# Changing a minibinder against HigB

The target was the mRNA interferase HigB.

Target sequence: MRVISKKALLDFIKRHPGARSALLTWYSLAQACLAYGYNDLKQTFAGVDYVPPQYTVFDVGGNRFRIVAAIHYNRQSIFVRHVMTHAEYDLWTRKNLNS

Starting binder: QSEAERRKRRRARSAIYFYKEEKREFRKFVRDVERLRRQLARSGGDDEELREELADRLRDEAIYADFLAAAREDYEQIREQYPDDPELRRLLLQ

Structure prediction before any mutation:
């Protein structure tokens, strides 16, 4: 699938250099992945959850990091919204999803 | 109202927030494309690396615009379904 954009990953890596290997591995898997729904993603990604209303969240680097994405399956496109540590993700969910 | 109706309204609110967030992100994306256009113009149009980067970003912009249009259709359906809901109307006007 097309990942939009790699810049979001690179910007996070600048703040968290230890994430580089895990995030670039995720990027390669995402580019090679052909998925037509959430269940297809689970065949490629061990740690992936659907988070209402329309987010897909990837566990990356043994649960150290989270990628929050919006996925447009009929265009085969993954929009990276946030790249976060686990702690940042917990704060984000409290502010944005728990209402 | 019933509990089922309250759940339905919460889902409607979440879809409105999602659309508004995606619209904000799209505007940032468009500004970045405009910035690249200005940068290429300042170089006289002969920086091939900038030209290729701009072409990629324009392709991504077209894909993003299509995704946003789908999200907008969901938003418009919510707006039609709940025309007199004051809480949803407030969110829709923001």
């Amino acid at each position: 699938m097309r990942v939009i954009s790699k810049k979001a990953l690179l910007d996070f890596i600048k703040r968290h250099p230890g994430a580089r290997s895990a995030l670039l591995t995720w990027y390669s898997l995402a580019q090679a992945c052909l998925a037509y729904g959430y269940n297809d993603l689970k065949q490629t990604f061990a740690g992936v959850d659907y988070v209402p209303p329309q987010y897909t969240v990837f566990d990356v680097g043994g649960n150290r990091f989270r990628i929050v994405a919006a996925i447009h399956y009929n265009r085969q496109s993954i929009f990276v919204r946030h790249v976060m540590t686990h702690a940042e993700y917990d704060l984000w969910t409290r502010k944005n999803l728990n209402s | 109202q019933s509990e089922a109706e309250r759940r339905k309204r919460r889902r409607a609110r979440s879809a409105i927030y999602f659309y508004k967030e995606e619209k904000r992100e799209f505007r940032k994306f468009v500004r970045d494309v405009e910035r690249l256009r200005r940068q290429l113009a300042r170089s006289g149009g002969d920086d091939e690396e900038l030209r290729e980067e701009l072409a990629d970003r324009l392709r991504d912009e077209a894909i993003y615009a299509d995704f946003l249009a789908a999200a907008r259709e969901d938003y418009e359906q919510i707006r039609e379904q709940y025309p007199d809901d004051p809480e949803l109307r407030r969110l829709l006007l923001q």

All structures and outcomes here are computed predictions, not experimental results.

## 1. S14F

Against HigB, the S14F mutant was predicted to perform about as well as its parent, the starting design, which had no reliable docked position. The new Phe14, in the binder's first helix, lay against the target's Pro52, Pro53 and Leu97. Aromatic rings often pair well with proline, but these contacts brought no clear gain.

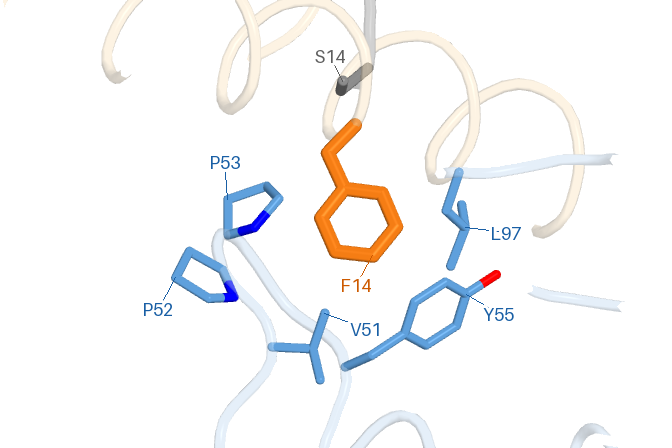
S14F near the target's Pro52, Pro53 and Leu97, with the old side chain gray, the new one orange and target residues blue. Here and below, any dashes link polar atoms that lie close in one sampled model; the discussion ignores those that don't recur across predictions.

## 2. F18A

After F18A, the modelled interface was plausibly about as stable as before. Ala18, in the first helix, only grazed the target's Gln54. With the parent's placement uncertain, this said little about the value of the ring.

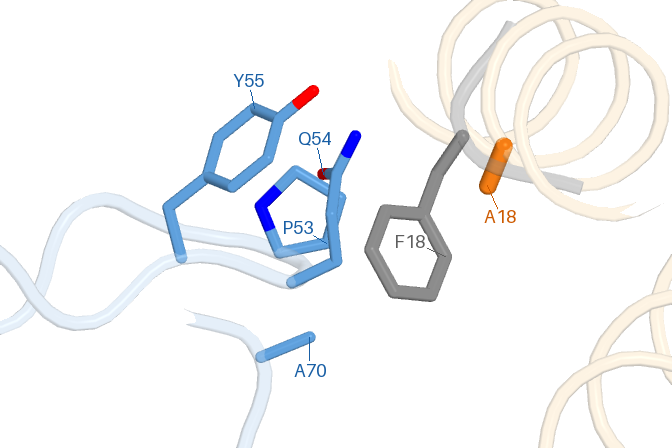
F18A with the target's Pro53, Gln54, Tyr55 and Ala70.

## 3. F18V, E22K and R59S

Placed in the parent together, F18V, E22K and R59S shifted predicted binding unfavorably. They removed a ring and reversed a charge in the first helix, and removed a positive charge from the second. Neither design docked convincingly, so contacts could not explain the decline.

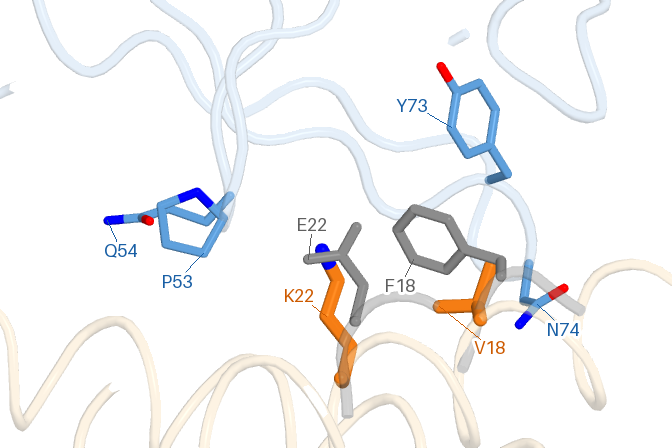
F18V and E22K near the target's Pro53, Gln54, Tyr73 and Asn74, with the old binder overlaid on the new pose.

## 4. E21R, I63L and D66L

E21R, I63L and D66L made the binder a worse predicted partner for HigB. The first helix had a charge reversed, while the second became more hydrophobic. Again there was no dependable pose from which to read a cause.

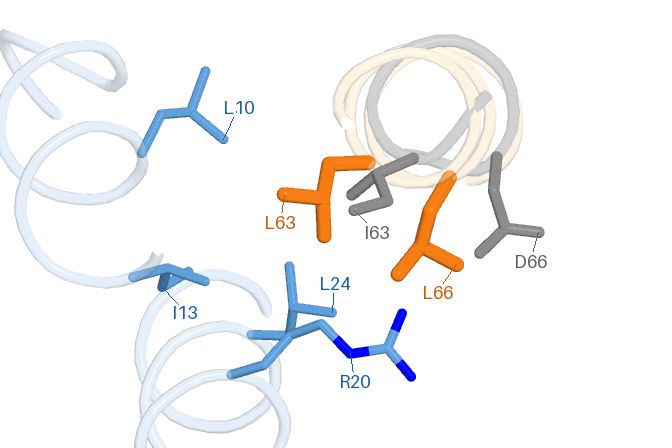
I63L and D66L near the target's Leu10, Ile13, Arg20 and Leu24, with the old binder overlaid on the new pose.

## 5. S14T

Carrying S14T, the binder was expected to bind much like the parent. Threonine added a methyl group and rested on the target's Pro53. Like phenylalanine, it reached this loop without a clear benefit, and the starting design remained the parent.

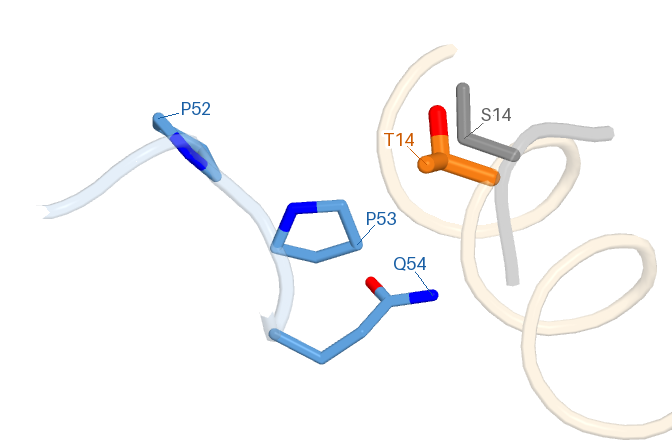
S14T with the target's Pro52, Pro53 and Gln54.

## 6. A15Q

The A15Q mutant was predicted to outperform the parent. Gln15, in the first helix, packed against the target's Pro53, and the previously unsettled binder now had a defined pose. The longer side chain may have helped by offering its methylene groups to the proline ring. This mutant became the parent.

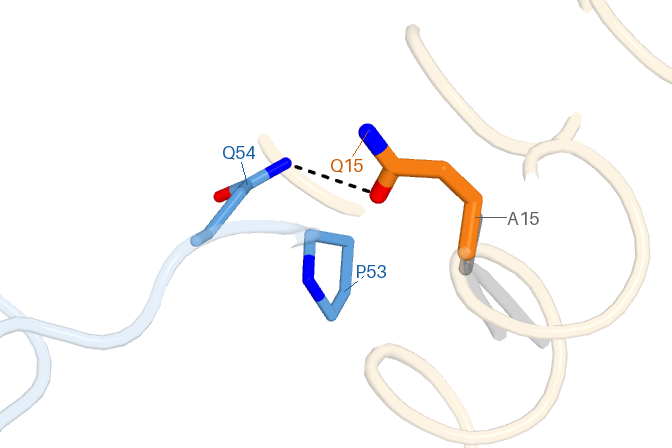
A15Q beside the target's Pro53 and Gln54.

## 7. E21R

With E21R, the computed interface looked about as stable as the parent's. Glu21, in the first helix, had hydrogen-bonded to the target's Tyr55. Arg21 also bonded to that tyrosine, leaned against it and made a hydrogen bond to the target's Asn96. A tyrosine hydroxyl can both donate and accept hydrogen bonds, which may explain why either charge served. The change was not kept.

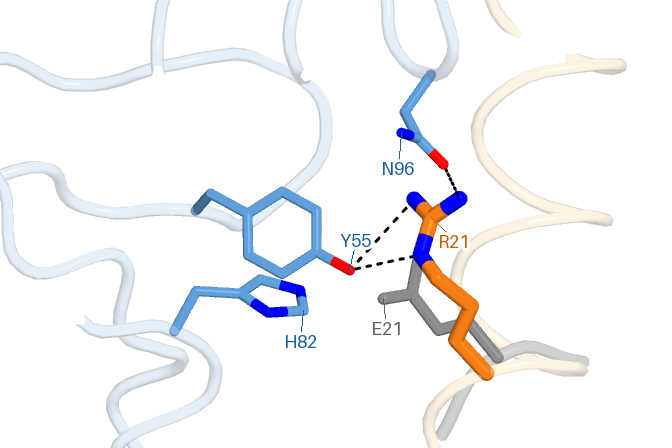
E21R with the target's Tyr55, His82 and Asn96.

## 8. Y64W

Introducing Y64W moved predicted binding in an unfavorable direction. Tyr64, in the second helix, had packed on the target's strand residues Phe79 and Arg81 and hydrogen-bonded to the arginine. With tryptophan, the pose became uncertain. The larger ring system may have been hard to fit against this sheet.

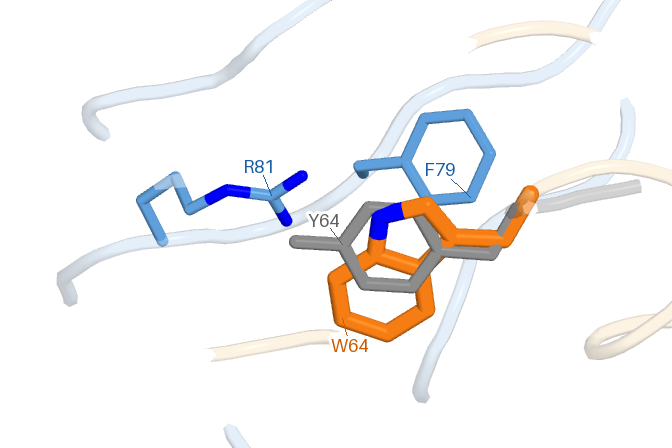
Y64W with the target's Phe79 and Arg81.

## 9. E22Y and E25Y

E22Y and E25Y made predicted binding far worse. Both glutamates had reached from the first helix to the target's Arg81, with Glu22 forming a salt bridge, and the mutant no longer docked reliably. Trading negative charge for bulky rings beside an arginine was a plausible cause, though the two changes could not be separated.

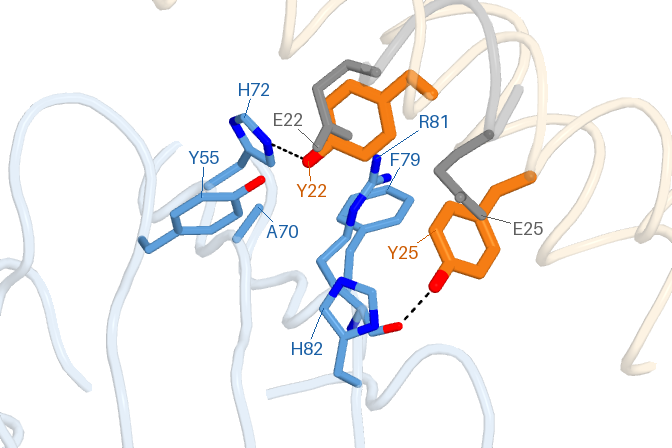
E22Y and E25Y with the target's Tyr55, Phe79, Arg81 and His82.

## 10. E22D and F67Y

With E22D and F67Y, the binder was predicted to bind less well than the parent. Glu22 had paired with the target's Arg81, while Phe67, in the second helix, had covered the target's Ala70, His72 and Phe79. No clear pose remained. Aspartate kept the charge but shortened its reach, and tyrosine added a hydroxyl; this mutant alone could not show which mattered.

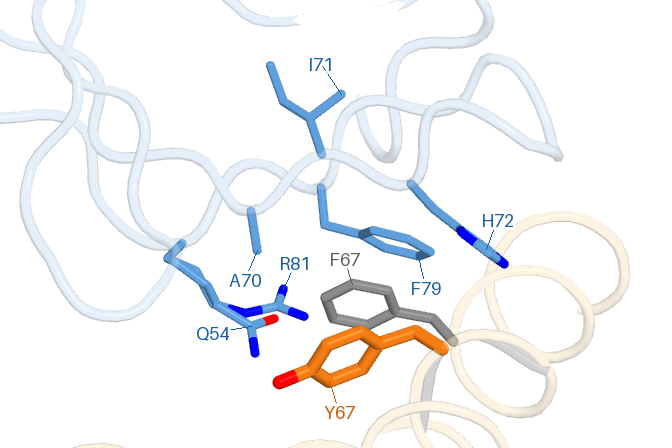
F67Y near the target's Ala70, His72 and Phe79, with the mutant overlaid on the parent's pose.

## 11. R57M, D66M and D74N

The mutant combining R57M, D66M and D74N performed far below the parent in the predictions. In the second helix, Arg57 had only brushed the target's Lys7. Asp66, however, had made a hydrogen bond to the target's His72 and a salt bridge to its Arg75, and Asp74 had hydrogen-bonded to its Gln54. Methionine could not replace the polar bonds of Asp66, a possible reason for the loss of a settled pose, though the other changes may have contributed.

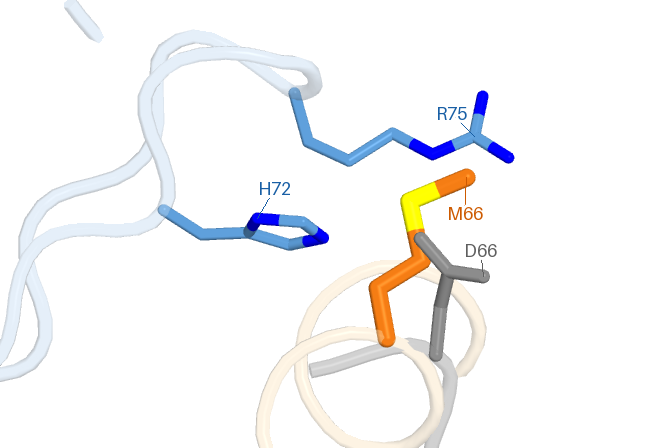
D66M near the target's His72 and Arg75, with the mutant overlaid on the parent's pose.

## 12. F67E

The predicted interface after F67E was plausibly far less stable. The binder's ring had sat on the target's Ala70, His72 and Phe79, and without it the docking became unreliable. Glutamate probably covered this largely nonpolar patch poorly, and burying a charge is costly.

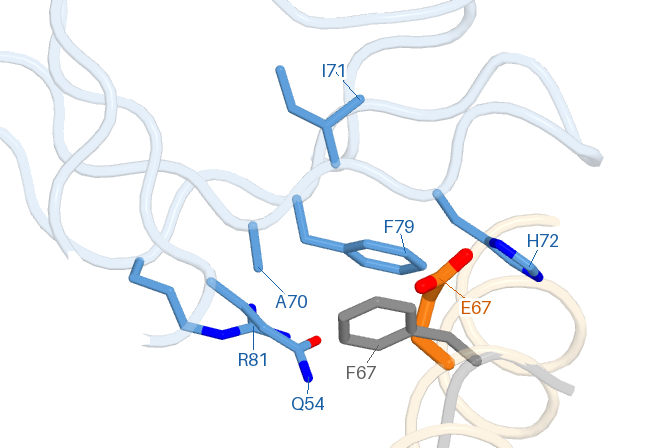
F67E near the target's Ala70, His72 and Phe79, with the mutant overlaid on the parent's pose.

## 13. F67N

F67N, placed in the parent, shifted predicted binding sharply for the worse. The same ring contacts were given up, again leaving no trustworthy pose. Since asparagine is neutral, charge alone seemed unlikely to explain the previous result. The patch appeared to need a broad, ring-like surface.

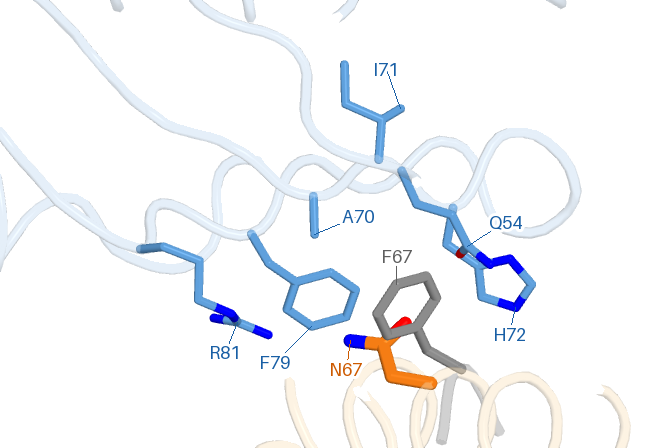
F67N near the target's Ala70, His72 and Phe79, with the mutant overlaid on the parent's pose.

## 14. A62E, Y64A and F67Y

A62E, Y64A and F67Y, all in the second helix, made predicted binding far better. Ala62 had lacked a steady contact, whereas Glu62 formed a salt bridge with the target's loop residue Arg75. Ala64 still touched the target's Phe79 but gave up the tyrosine's contacts with Arg81. Tyr67 kept the packing on the target's Ala70, His72 and Phe79, so tyrosine could evidently fit there, despite the result with E22D.

Other binder residues adjusted. Glu25 gained a salt bridge to the target's Arg81, Phe29 met its Phe79, and Arg59 met its Arg2. Meanwhile, Phe18 left the target's Ala70, Glu22 stopped packing on Arg81, and Asp66 lost its bridge to Arg75. The smaller residue at 64 may have let the helices settle differently, but no single change could be credited. All three were carried into the new parent.

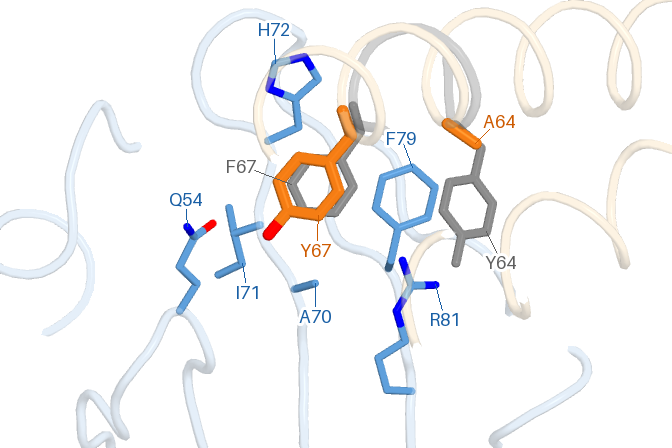
F67Y and Y64A with the target's Ala70, His72, Phe79 and Arg81.

## 15. S14F, R59I and D60Q

Carrying S14F, R59I and D60Q, the binder was expected to bind far worse than the parent, and its placement became uncertain. Ser14 had touched the target's Pro53. Arg59 had lain against the target's Arg2 despite their like charges, while Asp60 had formed a salt bridge with Arg2 and packed on the target's Ile4. Losing that bridge may have outweighed any relief from repulsion. Phe14, though tolerated in the starting design, might also have crowded this pose.

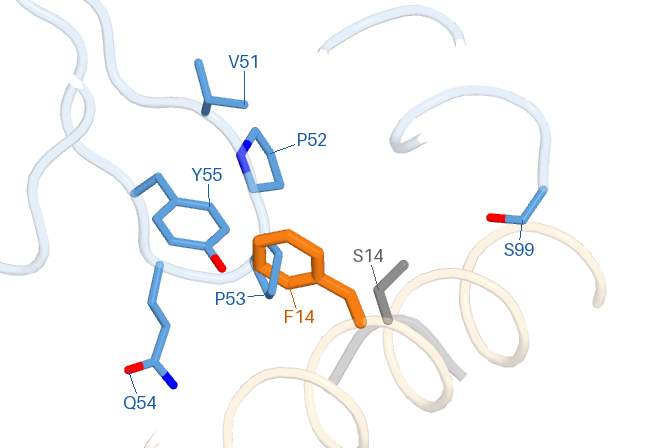
S14F near the target's Pro52, Pro53 and Gln54, with the mutant overlaid on the parent's pose.

## 16. E25Q

Against HigB, the E25Q mutant was predicted to fare far worse than the parent. Glu25 had both packed against the target's Arg81 and formed a salt bridge with it; with Gln25, no convincing pose was found. Glutamine has nearly the same shape but no charge, so this single change pointed to the importance of the charge pairing.

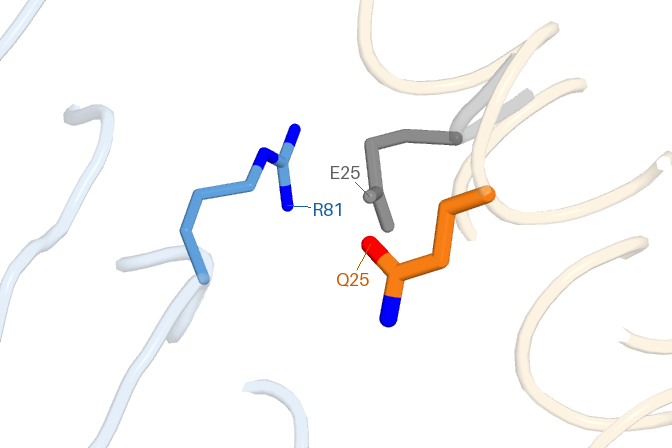
E25Q beside the target's Arg81.

## 17. S14A and A71L

After S14A and A71L, the modelled interface was plausibly more stable. Ala14 touched the target's Pro53, as serine had. In the second helix, Leu71 lightly met the target's Gln54 where alanine had made no steady contact, while the binder's Asp74 lost its hydrogen bond to that glutamine. These contacts did not clearly explain the gain, although alanine does favor a helix more than serine. Both changes were kept.

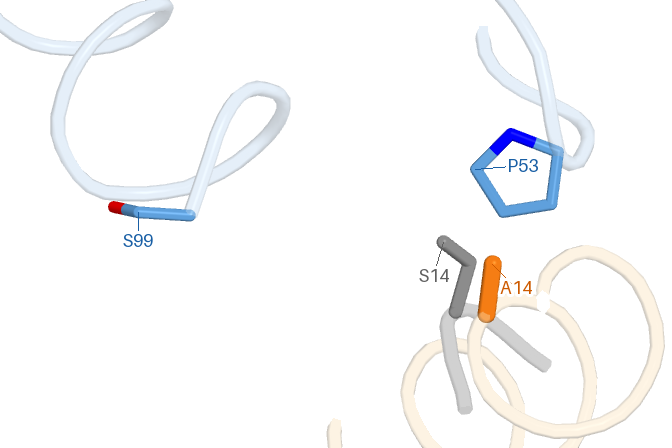
S14A with the target's Pro53 and Ser99.

## The final design and what HigB favors

The best design carried S14A, A15Q, A62E, Y64A, F67Y and A71L. It had a confidently modelled interface and was predicted to bind far better than the start.

Final binder: QSEAERRKRRRARAQIYFYKEEKREFRKFVRDVERLRRQLARSGGDDEELREELADRLRDEEIAADYLAALREDYEQIREQYPDDPELRRLLLQ

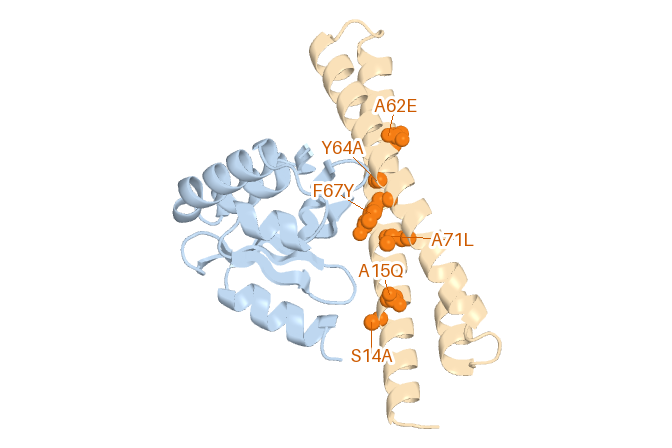
The final complex, with the target pale blue, the binder pale orange and side chains that differ from the start as orange spheres.

The predictions favored an aromatic ring at binder position 67, over the target's Ala70, His72 and Phe79. Around it, the binder's Phe29, Ile63 and small Ala64 covered Phe79, with Phe29 and Ile63 also reaching the target's Ile4. At the target's Pro53 loop, the favored design placed Ala14, Gln15 and Phe18, with glutamine preferred over alanine at 15.

The predictions also favored acidic side chains facing the target's arginines: Glu22 and Glu25 at Arg81, Glu62 at Arg75, and Asp56 and Asp60 at Arg2. The binder's Asp66 added a hydrogen bond to the target's His72. Of these, Glu25 had the most direct support.

Single changes argued against glutamate or asparagine at 67, tryptophan at 64 and removing the charge at 25. Replacing Glu22, Asp60 or Asp66 also looked unfavorable, though only in combination with other changes. Overall, the predictions favored close nonpolar packing on HigB's sheet, bordered by negative charges within reach of its arginines.